Designing a minibinder against Vibrio glucosamine-6-phosphate deaminase

The surface covered by the binder ran across several helices of Vibrio glucosamine-6-phosphate deaminase and onto a neighbouring loop. The helices presented hydrophobic side chains among charged ones, while the loop offered exposed backbone for hydrogen bonding.

The target sequence: MTLSTDTQNHELLPLLGATLIASQKVNFLLYQLMQPICKAHSSSQVQHLASKTSDQFLQGTTAELKPILLLLEESHLPLTINELLDFIYKRNIVSQQFWHVTDAEIKGGEKIANPVAFLRNLLSEYEAWQVKLETTLS

The starting minibinder, 77 residues long: SEEEYEVVEKSEDSRKEATKKMLEVMKNEPAEEAKKKFKEILKEFREKNGVSPKSISMKYLRRRAELLLELAKEREQ

Predicted starting complex, target first:
């Protein structure tokens, strides 16, 4: 990650760290919500998800994500497949692709126009996720 | 002059719409037809947003299409 000014370093790095931590909290809440439902499920494919740790949850390949989507389709959880896939996408941008979308020169690629505003908006989204999931868990 | 980029923020609505379309196709179409329609949806997204096949958005949408195709196949069983 290339940060060219003291002002950017003062805002961007703390925001990136806060956003990464917030994404871990949302992921953990998603795990808490879904793990007991997976454990009680009749399908062995879905039951296997209950053996994953929170760190492994939502980190996997196509084969590992498929049972989660099956569960969402069948459940009455206040969480849609579209919402879950959006969470995964943005988490991966922040955790794995942030240099690519901010500093890298990628021909025909995508960029984040305002990284500070993007992270502030995403952190706000994660705060809304936390409220929604905590309410559901309560 | 201005360099035109497809920005992550600008394509957000298009990504969500493409995903919504793929979800509707997955729910309503046989897997063989869904595969064809997913390819068209991905092509339309790429062309509308001017992103390369290697963009983060395209990589992620292709992964979503793979997941949803597997769900469509599972439903046929």
């Amino acid at each position: 990650m290339t940060l060219s000014t003291d002002t950017q370093n003062h805002e961007l790095l703390p925001l990136l760290g806060a956003t990464l931590i917030a994404s871990q909290k949302v992921n953990f809440l998603l795990y808490q919500l879904m793990q007991p439902i997976c454990k009680a499920h009749s399908s062995s494919q879905v039951q296997h998800l209950a053996s994953k740790t929170s760190d492994q949850f939502l980190q996997g390949t196509t084969a590992e994500l498929k049972p989660i989507l099956l569960l969402l389709e069948e459940s009455h959880l206040p969480l849609t497949i579209n919402e879950l896939l959006d969470f995964i996408y943005k988490r991966n941008i922040v955790s794995q692709q942030f240099w690519h979308v901010t500093d890298a020169e990628i021909k025909g690629g995508e960029k984040i126009a305002n990284p500070v505003a993007f992270l502030r908006n995403l952190l706000s989204e994660y705060e809304a996720w936390q409220v929604k999931l905590e309410t559901t868990l309560s | 002059s201005e360099e035109e980029y497809e920005v992550v923020e600008k394509s957000e609505d298009s990504r969500k719409e493409a995903t919504k379309k793929m979800l509707e196709v997955m729910k309503n179409e046989p897997a063989e037809e869904a595969k064809k329609k997913f390819k068209e949806i991905l092509k339309e997204f790429r062309e509308k947003n001017g992103v390369s096949p290697k963009s983060i958005s395209m990589k992620y949408l292709r992964r979503r299409a793979e997941l949803l195709l597997e769900l469509a196949k599972e439903r046929e069983q």

The binder met this surface mainly through its opening loop and its first and third helices. Each step edited the incumbent, the best design up to that point. All structures and binding changes were computed, and none was measured.

Step 1. The first edit changed binder leucine 68 to arginine, in the third helix, where the leucine had only grazed target Leu69. The prediction made the binder far less potent at binding, and the starting design stayed. Arg68 could not be placed reliably, but a long, charged side chain may have been a poor match for this hydrophobic neighbourhood.

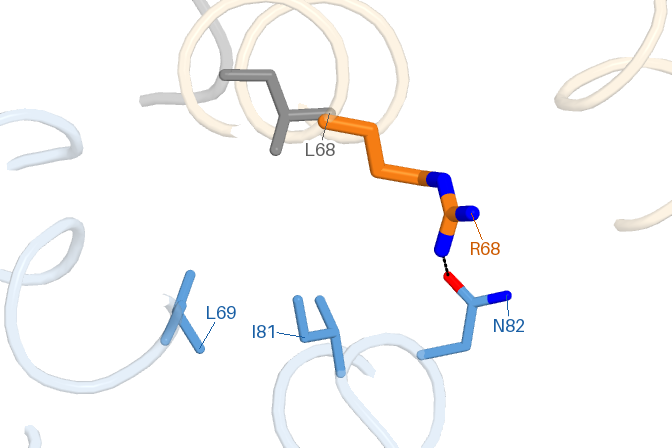
Binder leucine 68 to arginine near target Leu69, Ile81 and Asn82, with the old side chain gray, the new one orange and target residues blue. Only one of the repeated predictions is pictured each time, with dashes for its possible hydrogen bonds; the text counts only contacts that most of the models share.

Step 2. Next came lysine 16 to arginine with leucine 68 to aspartate. Lys16, in the first helix, had rested against target Asp86 near the like charge of Lys90, while Leu68 had brushed target Leu69. Binding was predicted to be severely compromised, and both edits were dropped. No dependable arrangement of the complex emerged. The result fitted a dislike of either charge at position 68, although Arg16 could have contributed.

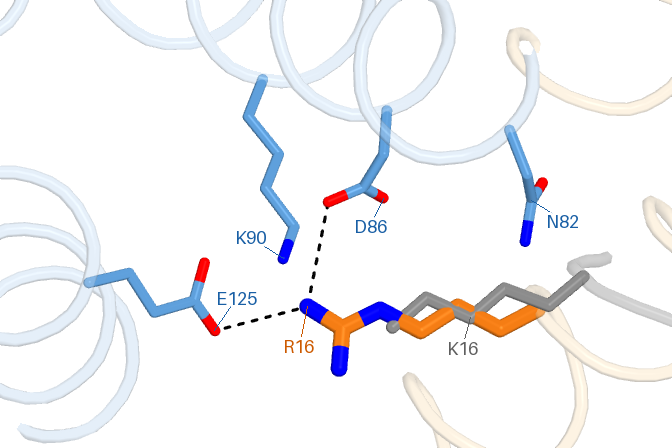
Binder lysine 16 to arginine, with target Asn82, Asp86, Lys90 and Glu125.

Step 3. This variant changed valine 8 to glutamate and glutamate 74 to aspartate. Val8, early in the first helix, had nestled against target Glu110, Lys111 and Ile112, pairing backbones with Lys111. Glu74, in the third helix, had hydrogen-bonded to target Gln45 and formed a salt bridge with Lys66. Predicted affinity came out about level, so the incumbent stayed. Glu8 found no lasting partner, while Asp74 preserved the salt bridge. The contacts did not explain why losing the valine cost so little.

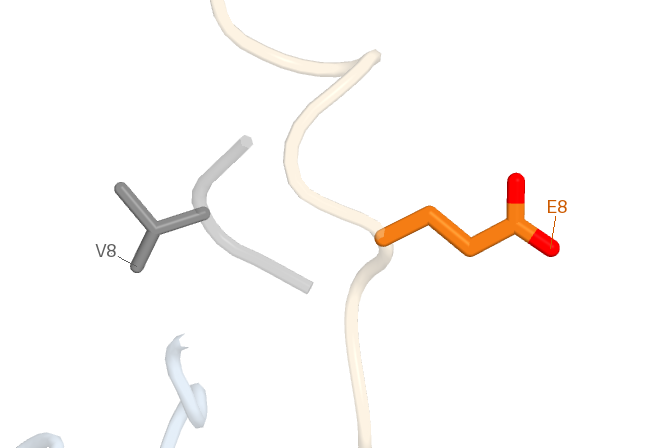
Binder valine 8 to glutamate, with the old binder laid onto the new pose and no target residue close enough to draw.

Step 4. In the third helix, glutamate 70 to arginine reversed a charge that had scarcely reached target Lys66. Modelled affinity was roughly maintained, and the edit was not kept. Arg70 hydrogen-bonded to target Thr62 and lay against Ala63, while binder Ile56 lost touch with target Val101. The gains and losses may have cancelled.

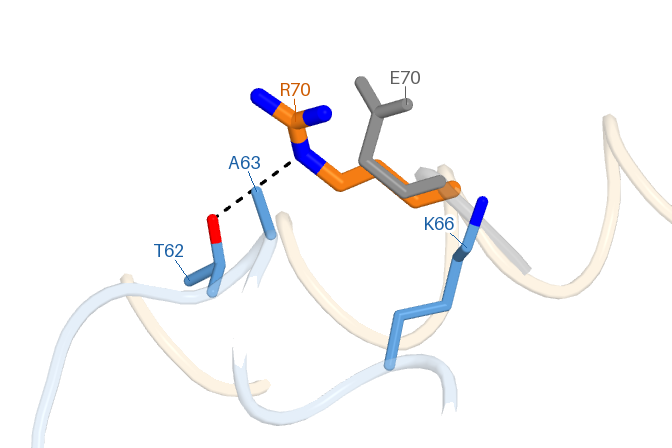
Binder glutamate 70 to arginine, with target Thr62, Ala63 and Lys66.

Step 5. Serine 11 to histidine enlarged a first-helix residue that had made only glancing contact with target Glu110. The modelled interface was about as stable as before, and serine stayed. His11 hydrogen-bonded to that glutamate, but binder Glu9 lost its bond to the backbone of target Asn114, perhaps an even exchange.

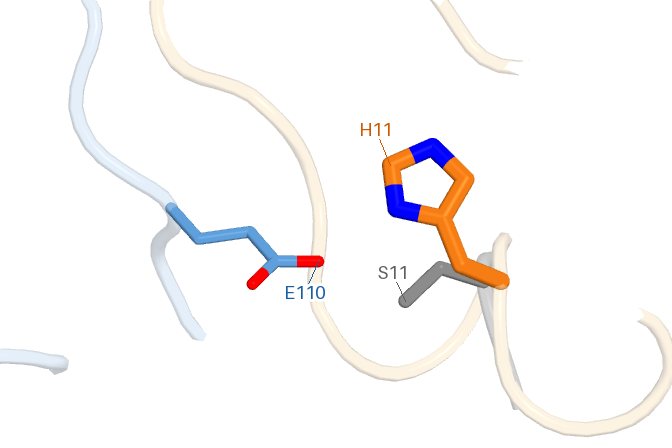
Binder serine 11 to histidine, beside target Glu110.

Step 6. The next edit was serine 57 to proline, early in the third helix. The serine had hydrogen-bonded to target Tyr89 and Glu110, reaching the latter through its backbone as well. Proline was predicted to make the binder less potent at binding and was set aside. The complex was too uncertain to interpret, but proline lacks both a hydroxyl and a backbone amide hydrogen, so it probably could not preserve those bonds.

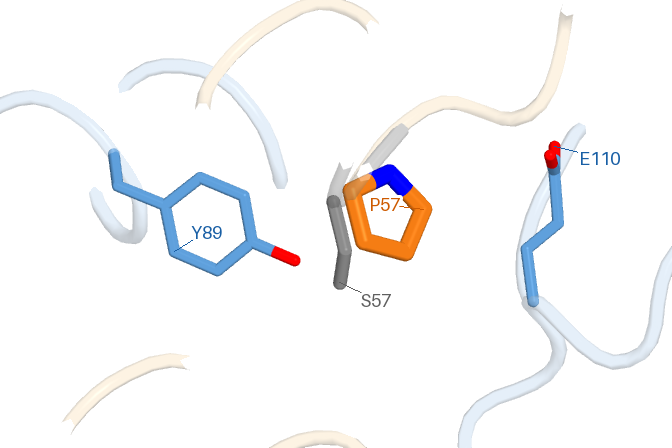
Binder serine 57 to proline, with target Tyr89 and Glu110.

Step 7. Glutamate 70 to tyrosine returned to the position at the fringe of target Lys66. Binding was predicted to be essentially untouched, and the incumbent remained. Tyr70 lay against target Lys66 and Leu70, while binder Leu71 lost its contact with that lysine. The ring may simply have redistributed the packing.

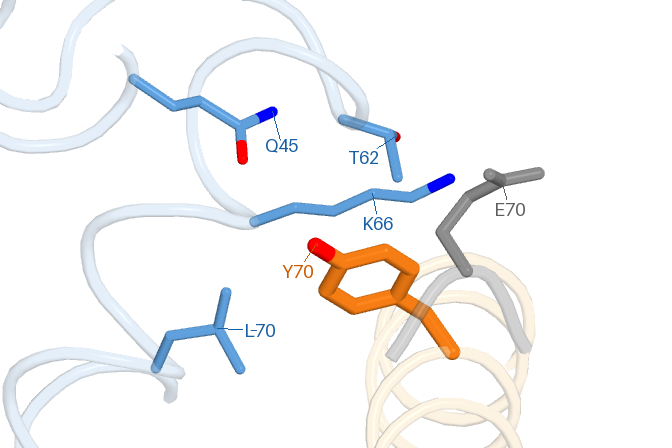
Binder glutamate 70 to tyrosine, with target Gln45, Thr62, Lys66 and Leu70.

Step 8. Leucine 23 to glutamine was paired with leucine 67 to phenylalanine. Leu23, in the first helix, had touched target Ile81, and Leu67, in the third, had fitted among target Thr62, Leu65 and Leu69. Computed affinity decreased, so both leucines stayed. Gln23 only skimmed target Asn82, and Phe67 sat against target Lys66 and Leu69. Lost hydrophobic contact at position 23 or an awkward fit at 67 could each have been responsible.

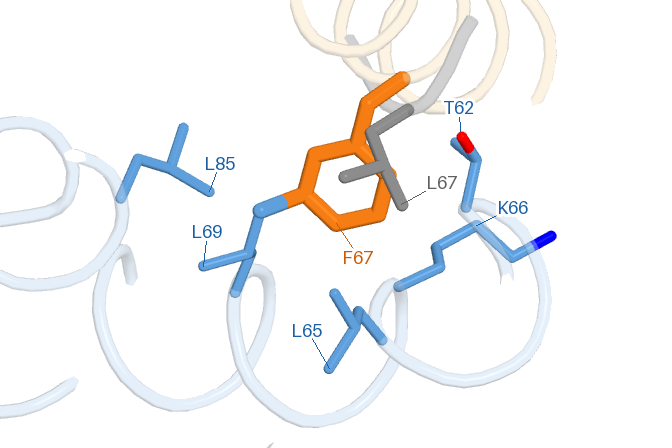
Binder leucine 67 to phenylalanine, with target Thr62, Leu65, Lys66, Leu69 and Leu85.

Step 9. Threonine 19 to serine removed a methyl group from a first-helix residue that had pressed against target Asn82. The modelled interface was far more stable, and this variant became the incumbent. Ser19 itself hardly touched that asparagine. However, binder Arg64 now hydrogen-bonded to it in place of the target's Leu85 backbone, and binder Arg15 gained a salt bridge with target Asp86. The smaller residue plausibly gave these arginines room to settle.

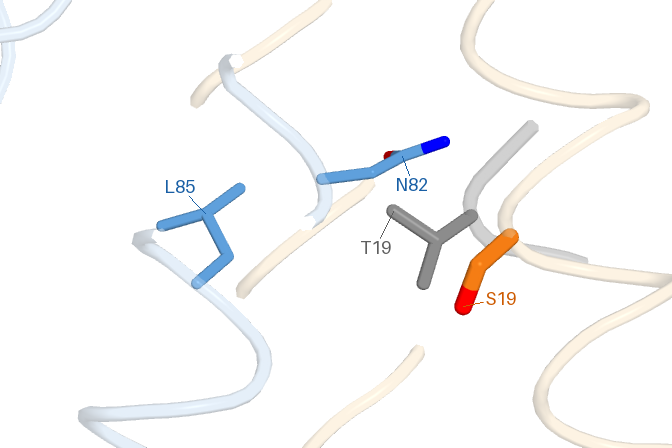
Binder threonine 19 to serine, with target Asn82 and Leu85.

Step 10. Valine 7 to tryptophan came with valine 8 to glutamate. Val7, in the opening loop, had lightly brushed target Glu110, Lys111 and Ala113, while Val8 had kept its packing and backbone bond around target Lys111. The pair left the binder about equally potent in the prediction and was not adopted. Trp7 merely grazed target Ala113, and Glu8 lay against target Ile112 and Phe118. Binder Tyr5 also changed partners, suggesting that this end could rearrange at little cost.

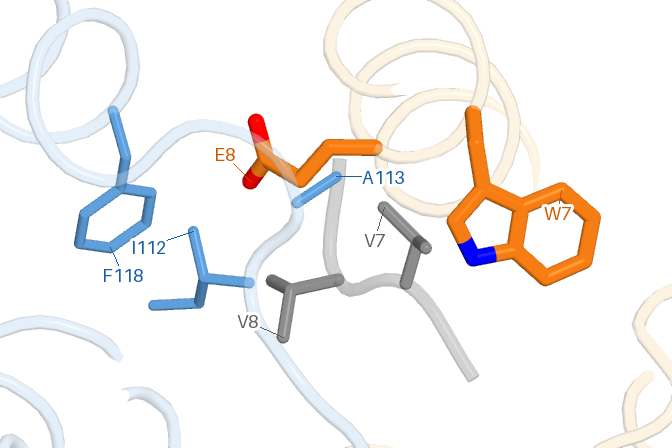
Binder valine 8 to glutamate and valine 7 to tryptophan, with the old binder laid onto the new pose beside target Ile112, Ala113 and Phe118.

Step 11. Tyrosine 5 to leucine replaced an opening-loop ring that had leaned on target Lys111. Binding was predicted to improve, and Leu5 joined Ser19 in the incumbent. The leucine touched the same lysine, and binder Ile56 gained contact with target Glu110. A smaller side chain may have eased the fit in this design, though the contacts gave no clear reason.

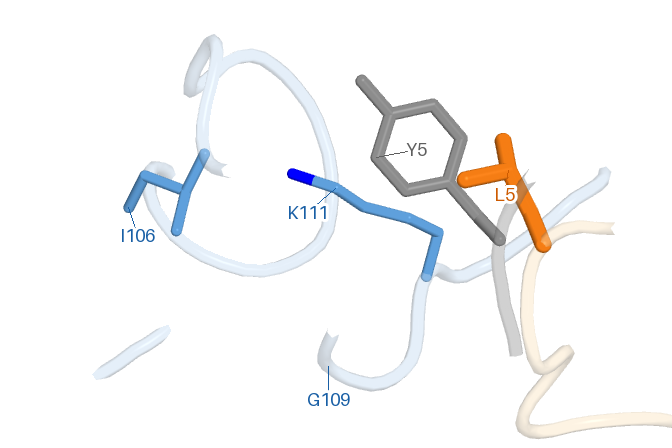
Binder tyrosine 5 to leucine, with target Ile106, Gly109 and Lys111.

Step 12. Tyrosine 60 to aspartate changed a third-helix residue that had covered target Leu85 and Tyr89. The variant showed a large loss of predicted affinity and was discarded. Asp60 reached only Tyr89, the binder shifted, and its Glu6 lost both packing and backbone bonding to the target loop. In this setting, the ring may have helped to hold the binder in place.

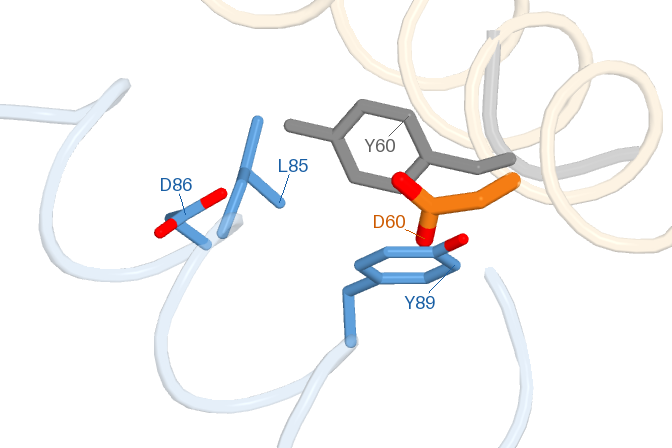
Binder tyrosine 60 to aspartate, with target Leu85, Asp86 and Tyr89.

Step 13. Tyrosine 60 to aspartate was then combined with valine 7 to alanine. Tyr60 had lain on target Leu85 and Tyr89, and Val7 had only skirted the target loop. Predicted affinity was about maintained, leaving the incumbent in place. Ala7 had no stable partner, and Asp60 again touched target Tyr89. Binder Glu6 again lost its loop contacts, but binder Ser19, Ser52 and Ile56 gained contacts with target Asn82, Gly108 and Tyr89, respectively. These may have compensated, although how alanine would bring that about was unclear.

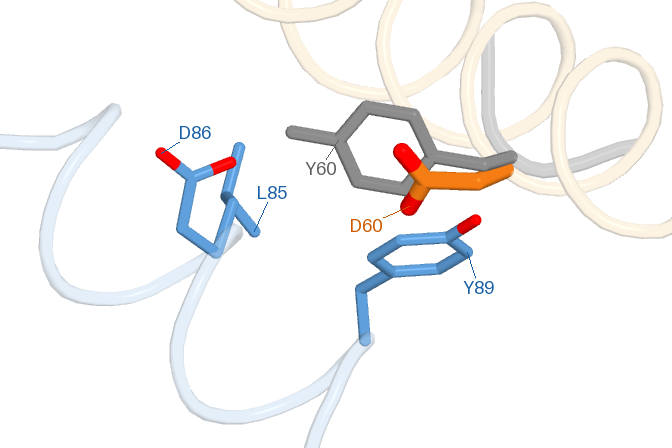
Binder tyrosine 60 to aspartate, seen against target Leu85, Asp86 and Tyr89.

Step 14. Leucine 67 to glutamine accompanied glutamate 70 to tyrosine. Leu67 had sat among target Thr62, Leu65, Leu69 and Leu85, and Glu70 against target Lys66. The computed interface was far less stable, and neither edit was kept. Gln67 hydrogen-bonded to target Thr62 but left Leu65 and Leu69, while Tyr70 met target Ala63 and Lys66. Because Tyr70 alone had been neutral in an earlier design, the likelier cause was a polar amide in a hydrophobic patch.

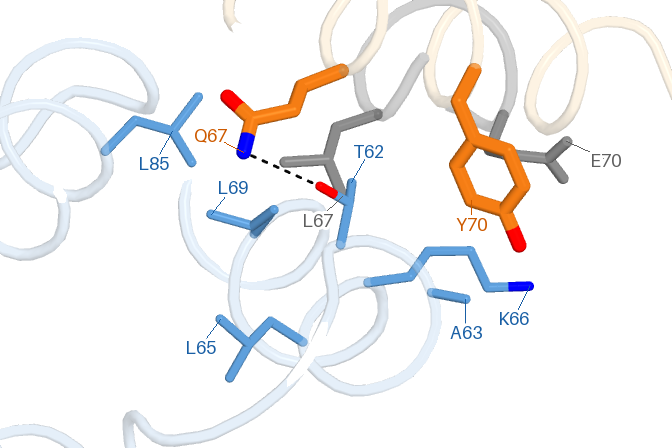
Binder leucine 67 to glutamine and glutamate 70 to tyrosine, with target Thr62, Ala63, Leu65, Lys66, Leu69 and Leu85.

Step 15. Serine 19 to threonine restored the methyl group where serine had made only faint contact with target Asn82. The binder was predicted to bind less potently, so Ser19 stayed. Thr19 pressed on the asparagine again, and binder Arg15 lost its salt bridge with target Asp86. This mirrored step 9 and supported the idea that bulk here hindered nearby interactions.

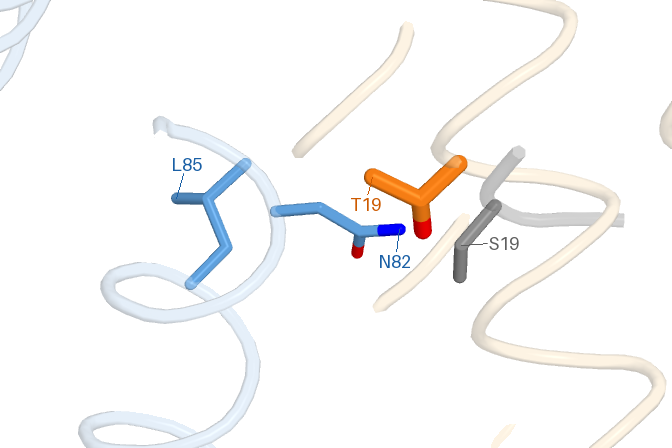
Binder serine 19 to threonine, with target Asn82 and Leu85.

Step 16. Lysine 20 to glutamate, in the first helix, was paired with leucine 68 to phenylalanine. The old residues had only just reached target Asn82 and Ile81, respectively. Modelled binding improved, and both edits entered the incumbent. Glu20 hydrogen-bonded to target Asn82, while Phe68 spread over target Ile81 and Leu85. A larger nonpolar group plausibly suited that patch better than the charged ones tried earlier, but neither edit was tested alone, so the credit could not be divided.

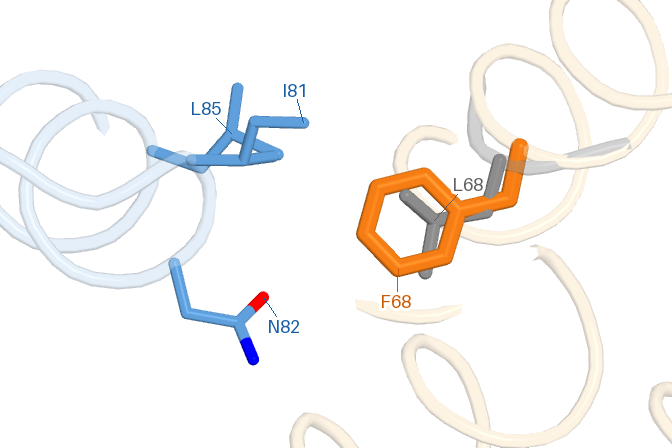
Binder leucine 68 to phenylalanine, with target Ile81, Asn82 and Leu85.

Step 17. Leucine 5 to tyrosine came with tyrosine 60 to aspartate. By now Leu5 only grazed target Asn114, while Tyr60 lay on target Leu85 and Tyr89 and hydrogen-bonded to Asp86. The variant gained predicted affinity and became the incumbent. Tyr5 rested on target Lys111, and binder Glu9 recovered contacts with target Ala113 and Asn114. Asp60 still touched target Tyr89 but sat near the like charge of Asp86. A firmer hold on the loop may have outweighed that repulsion, although the contacts did not fully explain the contrast with steps 11 and 12.

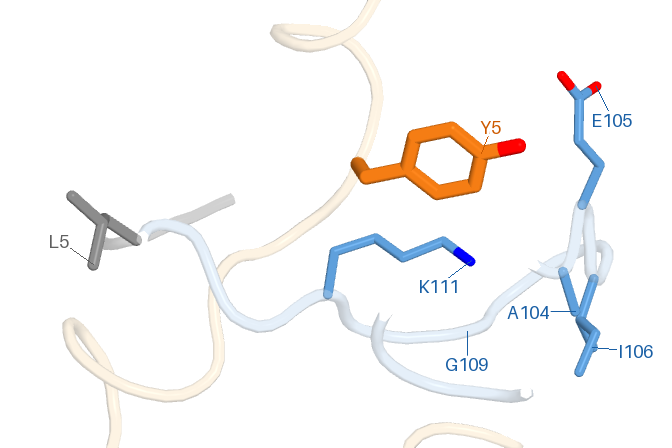
Binder leucine 5 to tyrosine, with the old binder laid onto the new pose beside target Ala104, Glu105, Ile106, Gly109 and Lys111.

Step 18. Arginine 15 to asparagine was combined with isoleucine 56 to lysine. Arg15 had formed a salt bridge with target Asp86 and lain along Tyr89. Ile56, in the third helix, had fitted against target Tyr89, Ile93 and Val101, with a backbone bond to Glu110. Expected affinity decreased, and the incumbent stood. Asn15 scarcely reached target Tyr89, and Lys56 touched target Gln97 and Val101. The lost salt bridge, the poorer hydrophobic fit or both probably accounted for the decline.

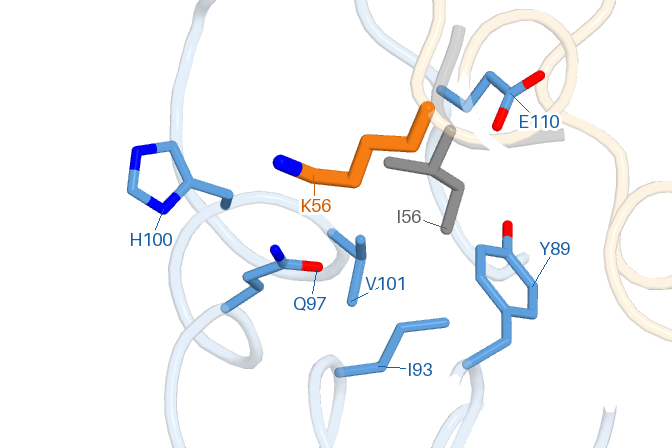
Binder isoleucine 56 to lysine, with target Tyr89, Ile93, Gln97, His100, Val101 and Glu110.

The best design overall came from step 17, with a confidently modelled interface and far better predicted binding than the start. It carried threonine 19 to serine, lysine 20 to glutamate, tyrosine 60 to aspartate and leucine 68 to phenylalanine, while position 5 had returned to tyrosine.

Its sequence: SEEEYEVVEKSEDSRKEASEKMLEVMKNEPAEEAKKKFKEILKEFREKNGVSPKSISMKDLRRRAELFLELAKEREQ

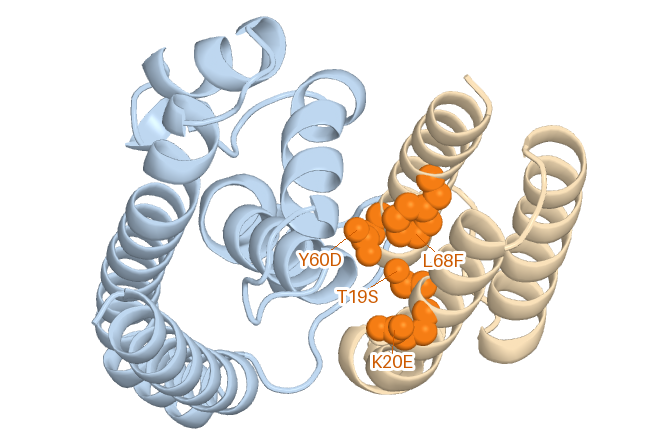
The whole final complex, with the target pale blue, the binder pale orange and the side chains that differ from the start as orange spheres.

So what did this target want from a binder? The predictions favored nonpolar side chains along the binder's third helix: Ile56 against target Tyr89, Ile93 and Val101, Leu67 against target Leu69 and Leu85, and Phe68 against target Ile81 and Leu85. Around target Asn82 and Asp86 they favored a polar network, with a small serine at binder position 19, a hydrogen-bond acceptor at 20 and arginines at 15 and 64. Serine 19 had the cleanest support, having been tested alone in both directions. The target loop was held by backbone hydrogen bonds involving binder positions 6, 8 and 9, and by binder Ser57 donating to target Glu110.

Added contacts at binder positions 11 and 70 brought no predicted benefit, and the preferred residues at 5 and 60 depended on the rest of the sequence. The predictions argued against threonine at 19, proline at 57 and charge at 68 and, less certainly because those edits came in pairs, against shortening Arg15 or putting polar side chains at 23, 56 and 67.